# Side-chain swaps in a nanobody against an R3H domain-containing protein

The target is an R3H domain-containing protein from the Parcubacteria group, possibly a single domain of it: MIKENKNILENNADKYYDELKSIIKNFLDKLTVEFSDIEISEDKICPIFLIKTTDSGVLIGNSGESLRALNHIIKKIFEKRFSQYDAKNKMQFSLDINGYYESKIETLKNQTRILAERARMFKSDIKMSPMNAYERMIIHAAFANYPEINTESEGEGKMRRIILKYNKNK

The starting nanobody, numbered sequentially like the target: EVQLVESGGGLVQPGGSLRLSCAASGGSLSNGLTGWFRQAPGKEREFVAAIDPRKGSTAYADSVKGRFTISADNSKNTAYLQMNSLKPEDTAVYYCAKADRSGTEDWGQGTLVTVSS

This is the structural model for those sequences.
Amino acid sequence: MIKENKNILENNADKYYDELKSIIKNFLDKLTVEFSDIEISEDKICPIFLIKTTDSGVLIGNSGESLRALNHIIKKIFEKRFSQYDAKNKMQFSLDINGYYESKIETLKNQTRILAERARMFKSDIKMSPMNAYERMIIHAAFANYPEINTESEGEGKMRRIILKYNKNK
Amino acid sequence: EVQLVESGGGLVQPGGSLRLSCAASGGSLSNGLTGWFRQAPGKEREFVAAIDPRKGSTAYADSVKGRFTISADNSKNTAYLQMNSLKPEDTAVYYCAKADRSGTEDWGQGTLVTVSS
Repeated sequence: MIKENKNILENNADKYYDELKSIIKNFLDKLTVEFSDIEISEDKICPIFLIKTTDSGVLIGNSGESLRALNHIIKKIFEKRFSQYDAKNKMQFSLDINGYYESKIETLKNQTRILAERARMFKSDIKMSPMNAYERMIIHAAFANYPEINTESEGEGKMRRIILKYNKNK
Repeated sequence: EVQLVESGGGLVQPGGSLRLSCAASGGSLSNGLTGWFRQAPGKEREFVAAIDPRKGSTAYADSVKGRFTISADNSKNTAYLQMNSLKPEDTAVYYCAKADRSGTEDWGQGTLVTVSS
């Protein structure tokens, strides 16, 4: 999103938003997935297309793997349809289902807080379950100032995780 | 998919300053989090700072808080790490990383910072 004033810019963005909704709706229809609405966030830099559905499990999949694939596919379809739009300035967006990403992050933060407190109480390090890079960066940022706890990333690929390390001098 | 190129590393005396840059191409920094990490010889890679370029919110490791400032210029698709009051223990290869909400991560090749008299 470029300017505050903006009827012309909003109209152009509205055109692409309508086209993107159409792509999403058509794809969900082919999957025979029922949904009630697709809401667009007010974040104009990277809008979130929030799909409201009671069929969320099949769209989200195990640990969000299906949702990640859905995001990738819809982006490729959109890019192909609008390949000549502006090669230097690709439109950014993401899809979410029923607020899955936000809920997952909040749950993760809560779990991390519990484990960090245990690490402090027992003065020992705790390994968390594997998680993706976004989740690890969220934890690094959110717990950067947590008393007596340092966060480290450890492991490779899909096995990469956060270690909550006890540090009495922090 | 996003390509990250760090620059600005070098040799500096204790108490000095450096500014690192992380230029992104092939995608936008603003659709996720951007962070700086560092790895000193013989040590594990550690978190330094992160920024959400859309919100401007930042976080810092305690070891650099008050001395380092992370920022982003969305118009240049570039993140920066301003490092002041450098200490010998800040010597490391500094890496820029981007992580989007889907879990995709991209890393730069790193830039060496040496703090020595």

All structures and outcomes here come from a prediction model, not from measurement, and real binding may differ.

## N to S at position 31, A to L at 99, E to W at 105

Predicted affinity falls sharply, and the starting design remains the baseline. Before the swaps, CDR1's N31 rests on target C46, while in CDR3, A99 meets target A133 and Y134, and E105 forms a salt bridge with target R136. The variant cannot be placed reliably. Added bulk and the lost charge are both possible causes.

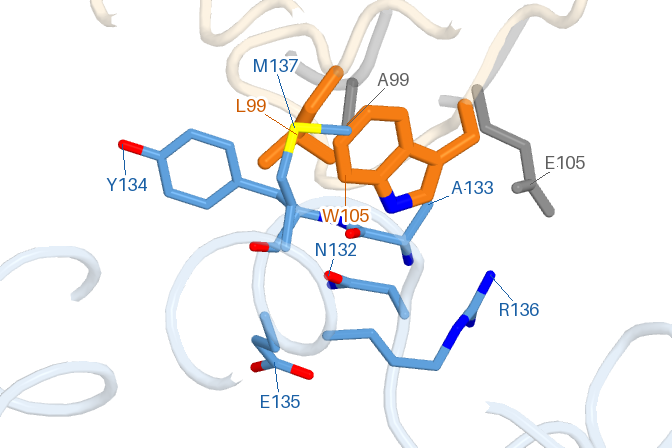
E to W at 105 and A to L at 99, overlaid on the earlier pose near target A133, Y134 and R136, with old side chains gray, new ones orange and target residues blue. In every panel, a dashed line is a polar contact in that particular model; only those that persist from model to model count as bonds in the text.

## S to R at position 30, N to Y at 31, R to P at 101

The modelled interface improves, making this the new baseline. In CDR1, S30 only grazes the target, whereas R30 pairs with its acidic D43 and lies against I45. Y31 keeps the contact with target C46 and adds a hydrogen bond to target S94. In CDR3, proline touches target Y101 as well as Y134. Any of the three could contribute.

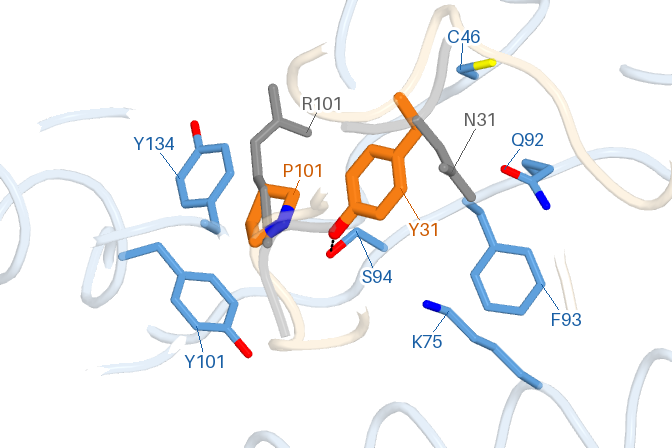
N to Y at 31 and R to P at 101, with target C46, S94, Y101 and Y134.

## G to M at position 35

This variant is predicted to bind more weakly and is set aside. Methionine presses on target M137, which the CDR1 glycine only brushes, but the nanobody shifts. Its Y31 trades target S94 for P47, M91 and Q92, and its R30 loses the salt bridge. There seems to be little room here.

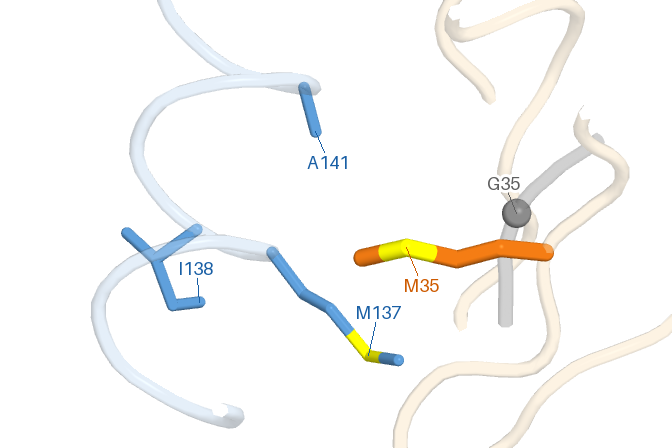
G to M at 35, with target M137, I138 and A141.

## S to G at position 28

Predicted affinity falls, so serine stays. CDR1's S28 lies against target Q92 and hydrogen-bonds to it through the backbone. Glycine keeps only a faint contact, and the nanobody's R30 salt bridge also disappears, perhaps because the loop is more flexible.

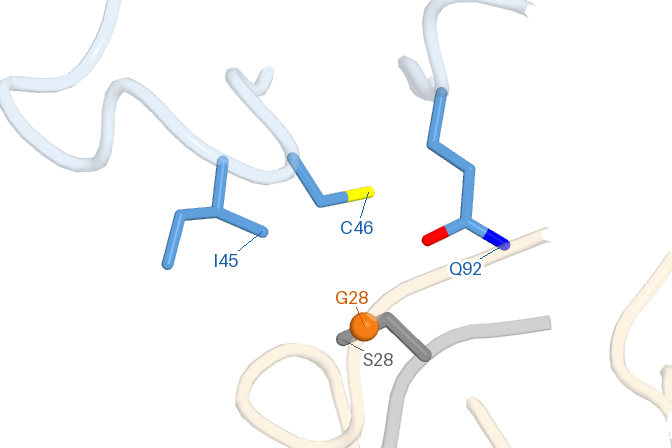
S to G at 28, with target I45, C46 and Q92.

## Y to Q at position 31, A to E at 59, P to A at 101

The modelled interface deteriorates badly, and the baseline holds. Q31 still meets target C46 but loses tyrosine's hold on S94. CDR2's position 59 now puts a charge against the nonpolar target A141, while alanine at 101 keeps proline's partners without its rigidity. The three effects cannot be separated.

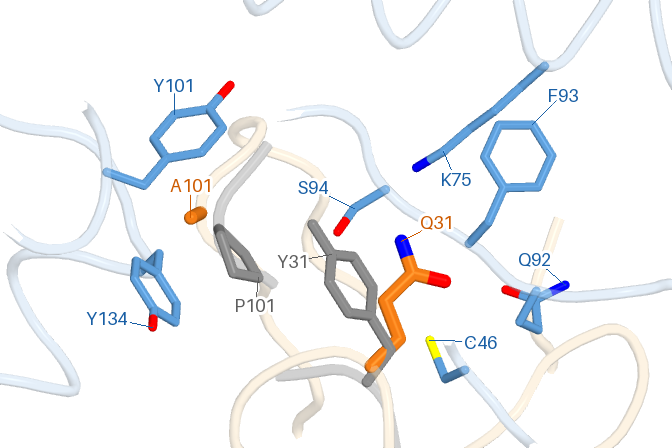
Y to Q at 31 and P to A at 101, with target C46, S94, Y101 and Y134.

## S to Q at position 102

The nanobody is predicted to bind more tightly, and Q102 joins the baseline. Serine at this CDR3 position hardly reaches target R68 and Y101. The longer glutamine lies against target Y101 and N71 and hydrogen-bonds to N71, so reach and a polar tip probably explain the gain.

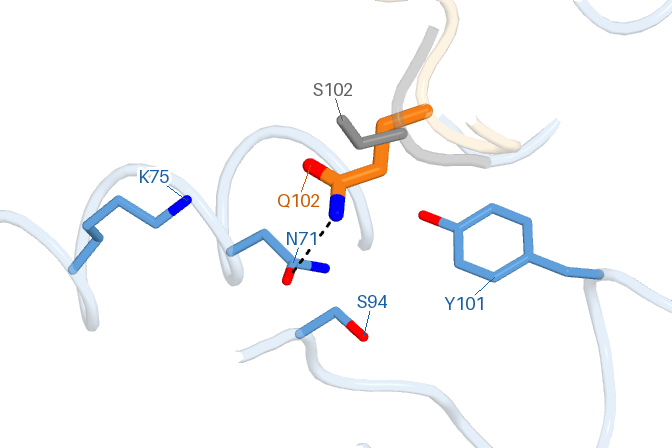
S to Q at 102, with target N71, S94 and Y101.

## R to T at position 54, Q to R at 102, E to K at 105

By the model, this variant is far less likely to bind, and it is dropped. In the baseline, CDR2's R54 forms a salt bridge with target D43, touches I48 and hydrogen-bonds to the C46 backbone. Threonine is uncharged and probably too short for that role. The other swaps replace the partner of target N71 and put a positive charge near target R136. No dependable pose emerges.

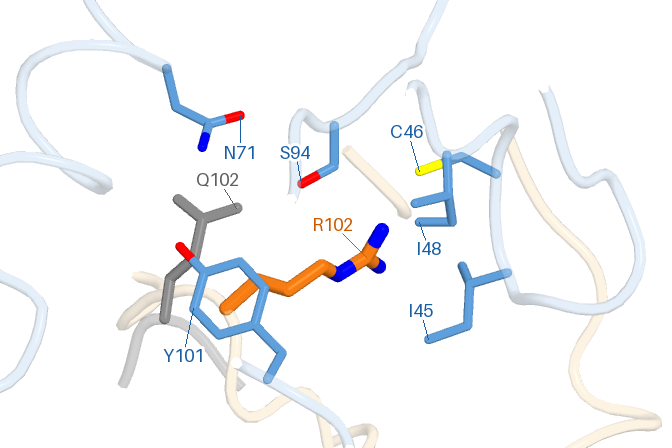
Q to R at 102, with target N71, S94 and Y101.

## T to S at position 34, G to R at 103

Predicted affinity falls steeply, leaving the baseline unchanged. Position 34 in CDR1 skims target M137 either way. G103 in CDR3 grazes target N132, while arginine finds no stable partner. The nanobody's R54 also loses its hydrogen bond to target C46. Replacing glycine may strain the loop, though this step does not isolate that swap.

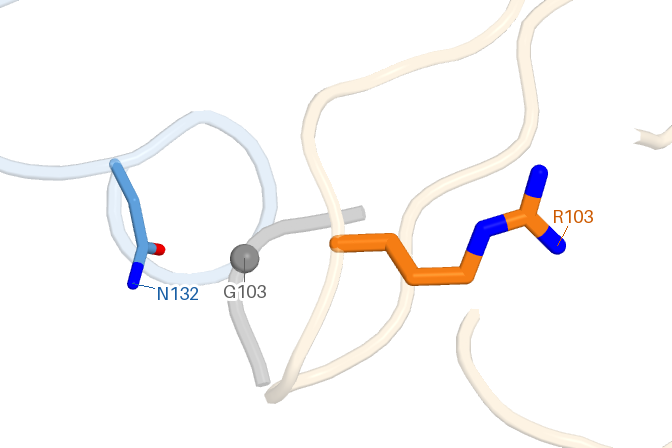
G to R at 103, beside target N132.

## G to D at position 35

The modelled interface deteriorates severely, so glycine stays. Aspartate would bring a charge beside the hydrophobic target M137, and the model finds no convincing placement. Since methionine also does worse, this site probably favors having no side chain.

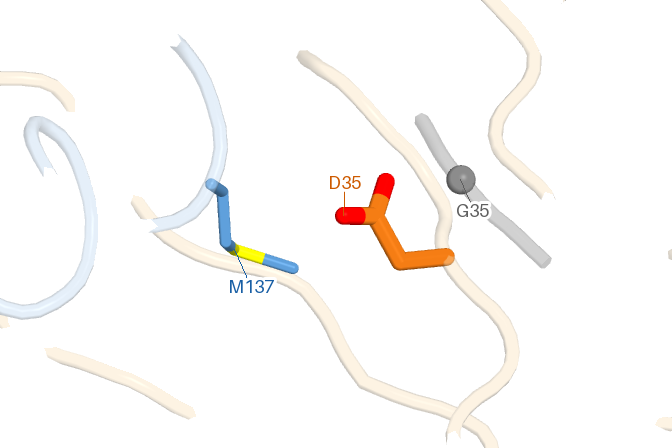
G to D at 35, beside target M137.

## S to T at position 28

Predicted affinity rises, and the swap is carried forward. In the current baseline, S28 has only light contact with target I45, C46 and Q92. Threonine settles against C46 and Q92, with a backbone hydrogen bond to Q92. Its extra methyl group may fill space and steady the loop, consistent with glycine's poorer result.

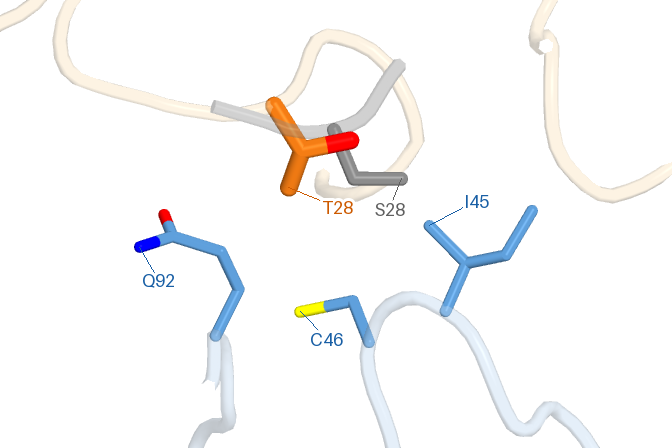
S to T at 28, with target I45, C46 and Q92.

## R to N at position 30, A to R at 99, D to L at 100

The model expects weaker binding, and the baseline stands. In CDR3, R99 adds target M137 to alanine's partners, and L100 reaches target C46 and Q92, where aspartate only grazes Y134. But N30 gives up the salt bridge to target D43, and the pose moves, pulling the nanobody's T28 off C46 and Q92. The new contacts apparently fail to replace the old.

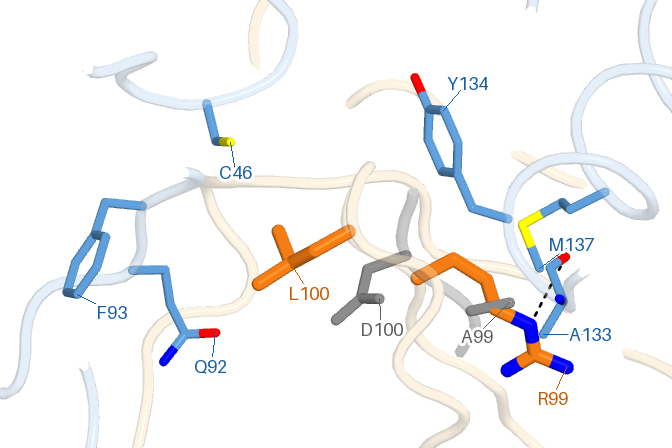
A to R at 99 and D to L at 100, with target C46, Q92, A133, Y134 and M137.

## L to N at position 33, P to G at 101, G to F at 103

Binding becomes much less likely by the model, and none of these swaps is kept. CDR1's L33 sits against target Y134, M137 and I138, a hydrophobic patch poorly suited to asparagine. The CDR3 swaps remove a rigid residue and add a bulky one near target N132. With no trustworthy pose, the cause stays uncertain.

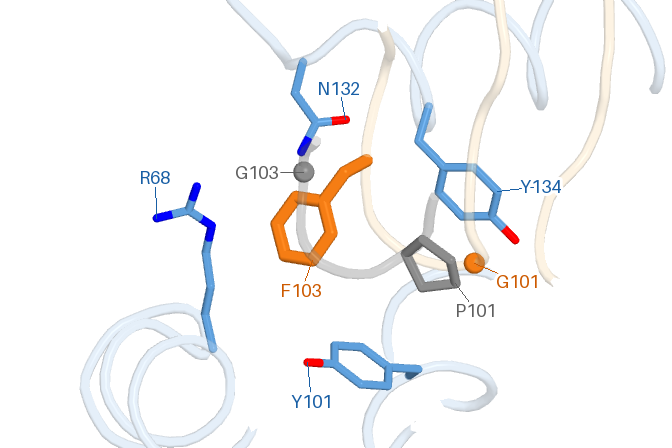
G to F at 103 and P to G at 101, overlaid on the earlier pose near target Y101, N132 and Y134.

## T to V at position 34

Predicted affinity is essentially unchanged, and the baseline keeps threonine. The two similarly shaped residues make only glancing contact with target M137, suggesting that the hydroxyl matters little.

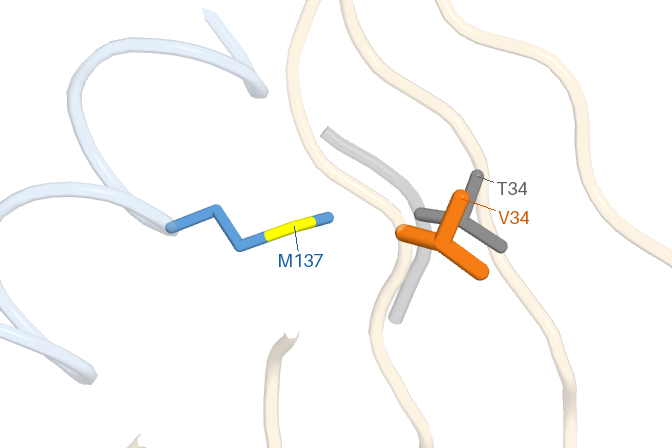
T to V at 34, beside target M137.

## T to N at position 104, E to S at 105

The design is predicted to bind more tightly and becomes the baseline. In CDR3, N104 hydrogen-bonds to target R68, which threonine scarcely touches. S105 has less contact with target A133 than glutamate does. The new bond is a plausible source of the gain, although neither swap is tried alone.

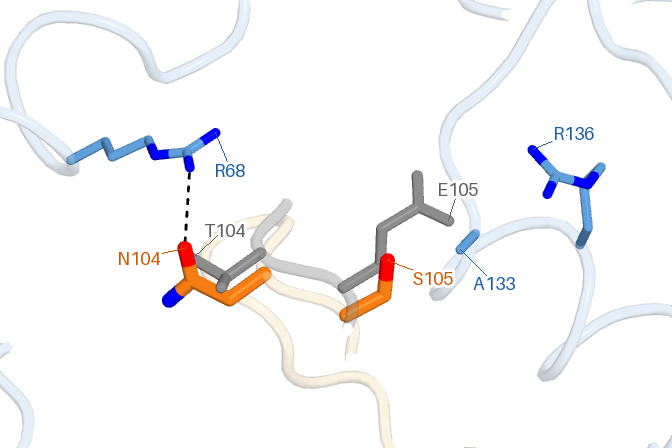
T to N at 104 and E to S at 105, with target R68, A133 and R136.

## P to I at position 101

Predicted affinity falls markedly, so proline is retained. Isoleucine touches the same target residues, Y101 and Y134, yet the nanobody's R54 loses target I48 and its hydrogen bond to C46. Local contacts do not explain the loss; proline may hold CDR3 in a shape that seats the other loops.

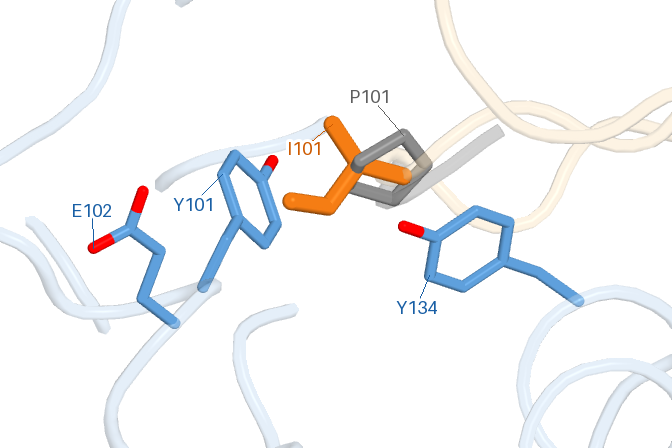
P to I at 101, with target Y101, E102 and Y134.

## The resulting design

The best design carries T28, R30, Y31, P101, Q102, N104 and S105. It has a confidently modelled interface and is predicted to bind far more tightly than the start.

Its sequence: EVQLVESGGGLVQPGGSLRLSCAASGGTLRYGLTGWFRQAPGKEREFVAAIDPRKGSTAYADSVKGRFTISADNSKNTAYLQMNSLKPEDTAVYYCAKADPQGNSDWGQGTLVTVSS

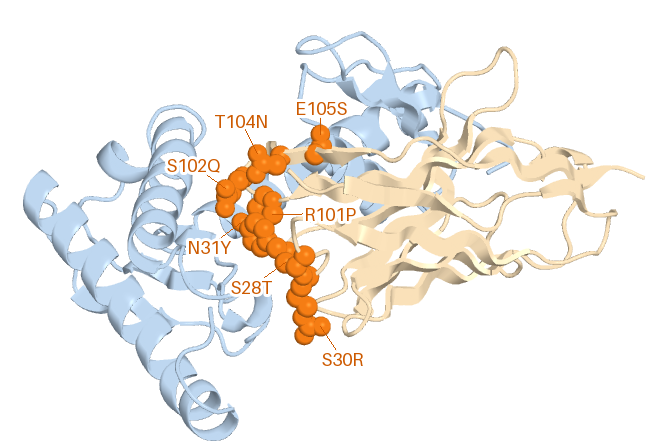
The final complex, with the target pale blue, the nanobody pale orange and the changed side chains as orange spheres.

## What this target wants

The predictions favor hydrophobic cover for the target's helical surface from A133 to A141. The nanobody supplies it with L33, framework F37 and F47, and small alanines at 59 and 99, though none is tested alone.

Around target D43, C46, Q92 and S94, they favor arginines at nanobody positions 30 and 54 for salt bridges, threonine at 28, and a hydrogen-bonding tyrosine at 31. In CDR3, they favor proline at 101 against the target's tyrosines, and amides at 102 and 104 to bond with target N71 and R68. Of these, single swaps support T28, P101 and Q102.

The model argues against bulk or charge at nanobody position 35, glycine at 28 and isoleucine at 101. Large residues at 99 and 103 also appear unfavorable, but only in combined swaps. Avoid gaining a local contact at the cost of dislodging the loops already in place.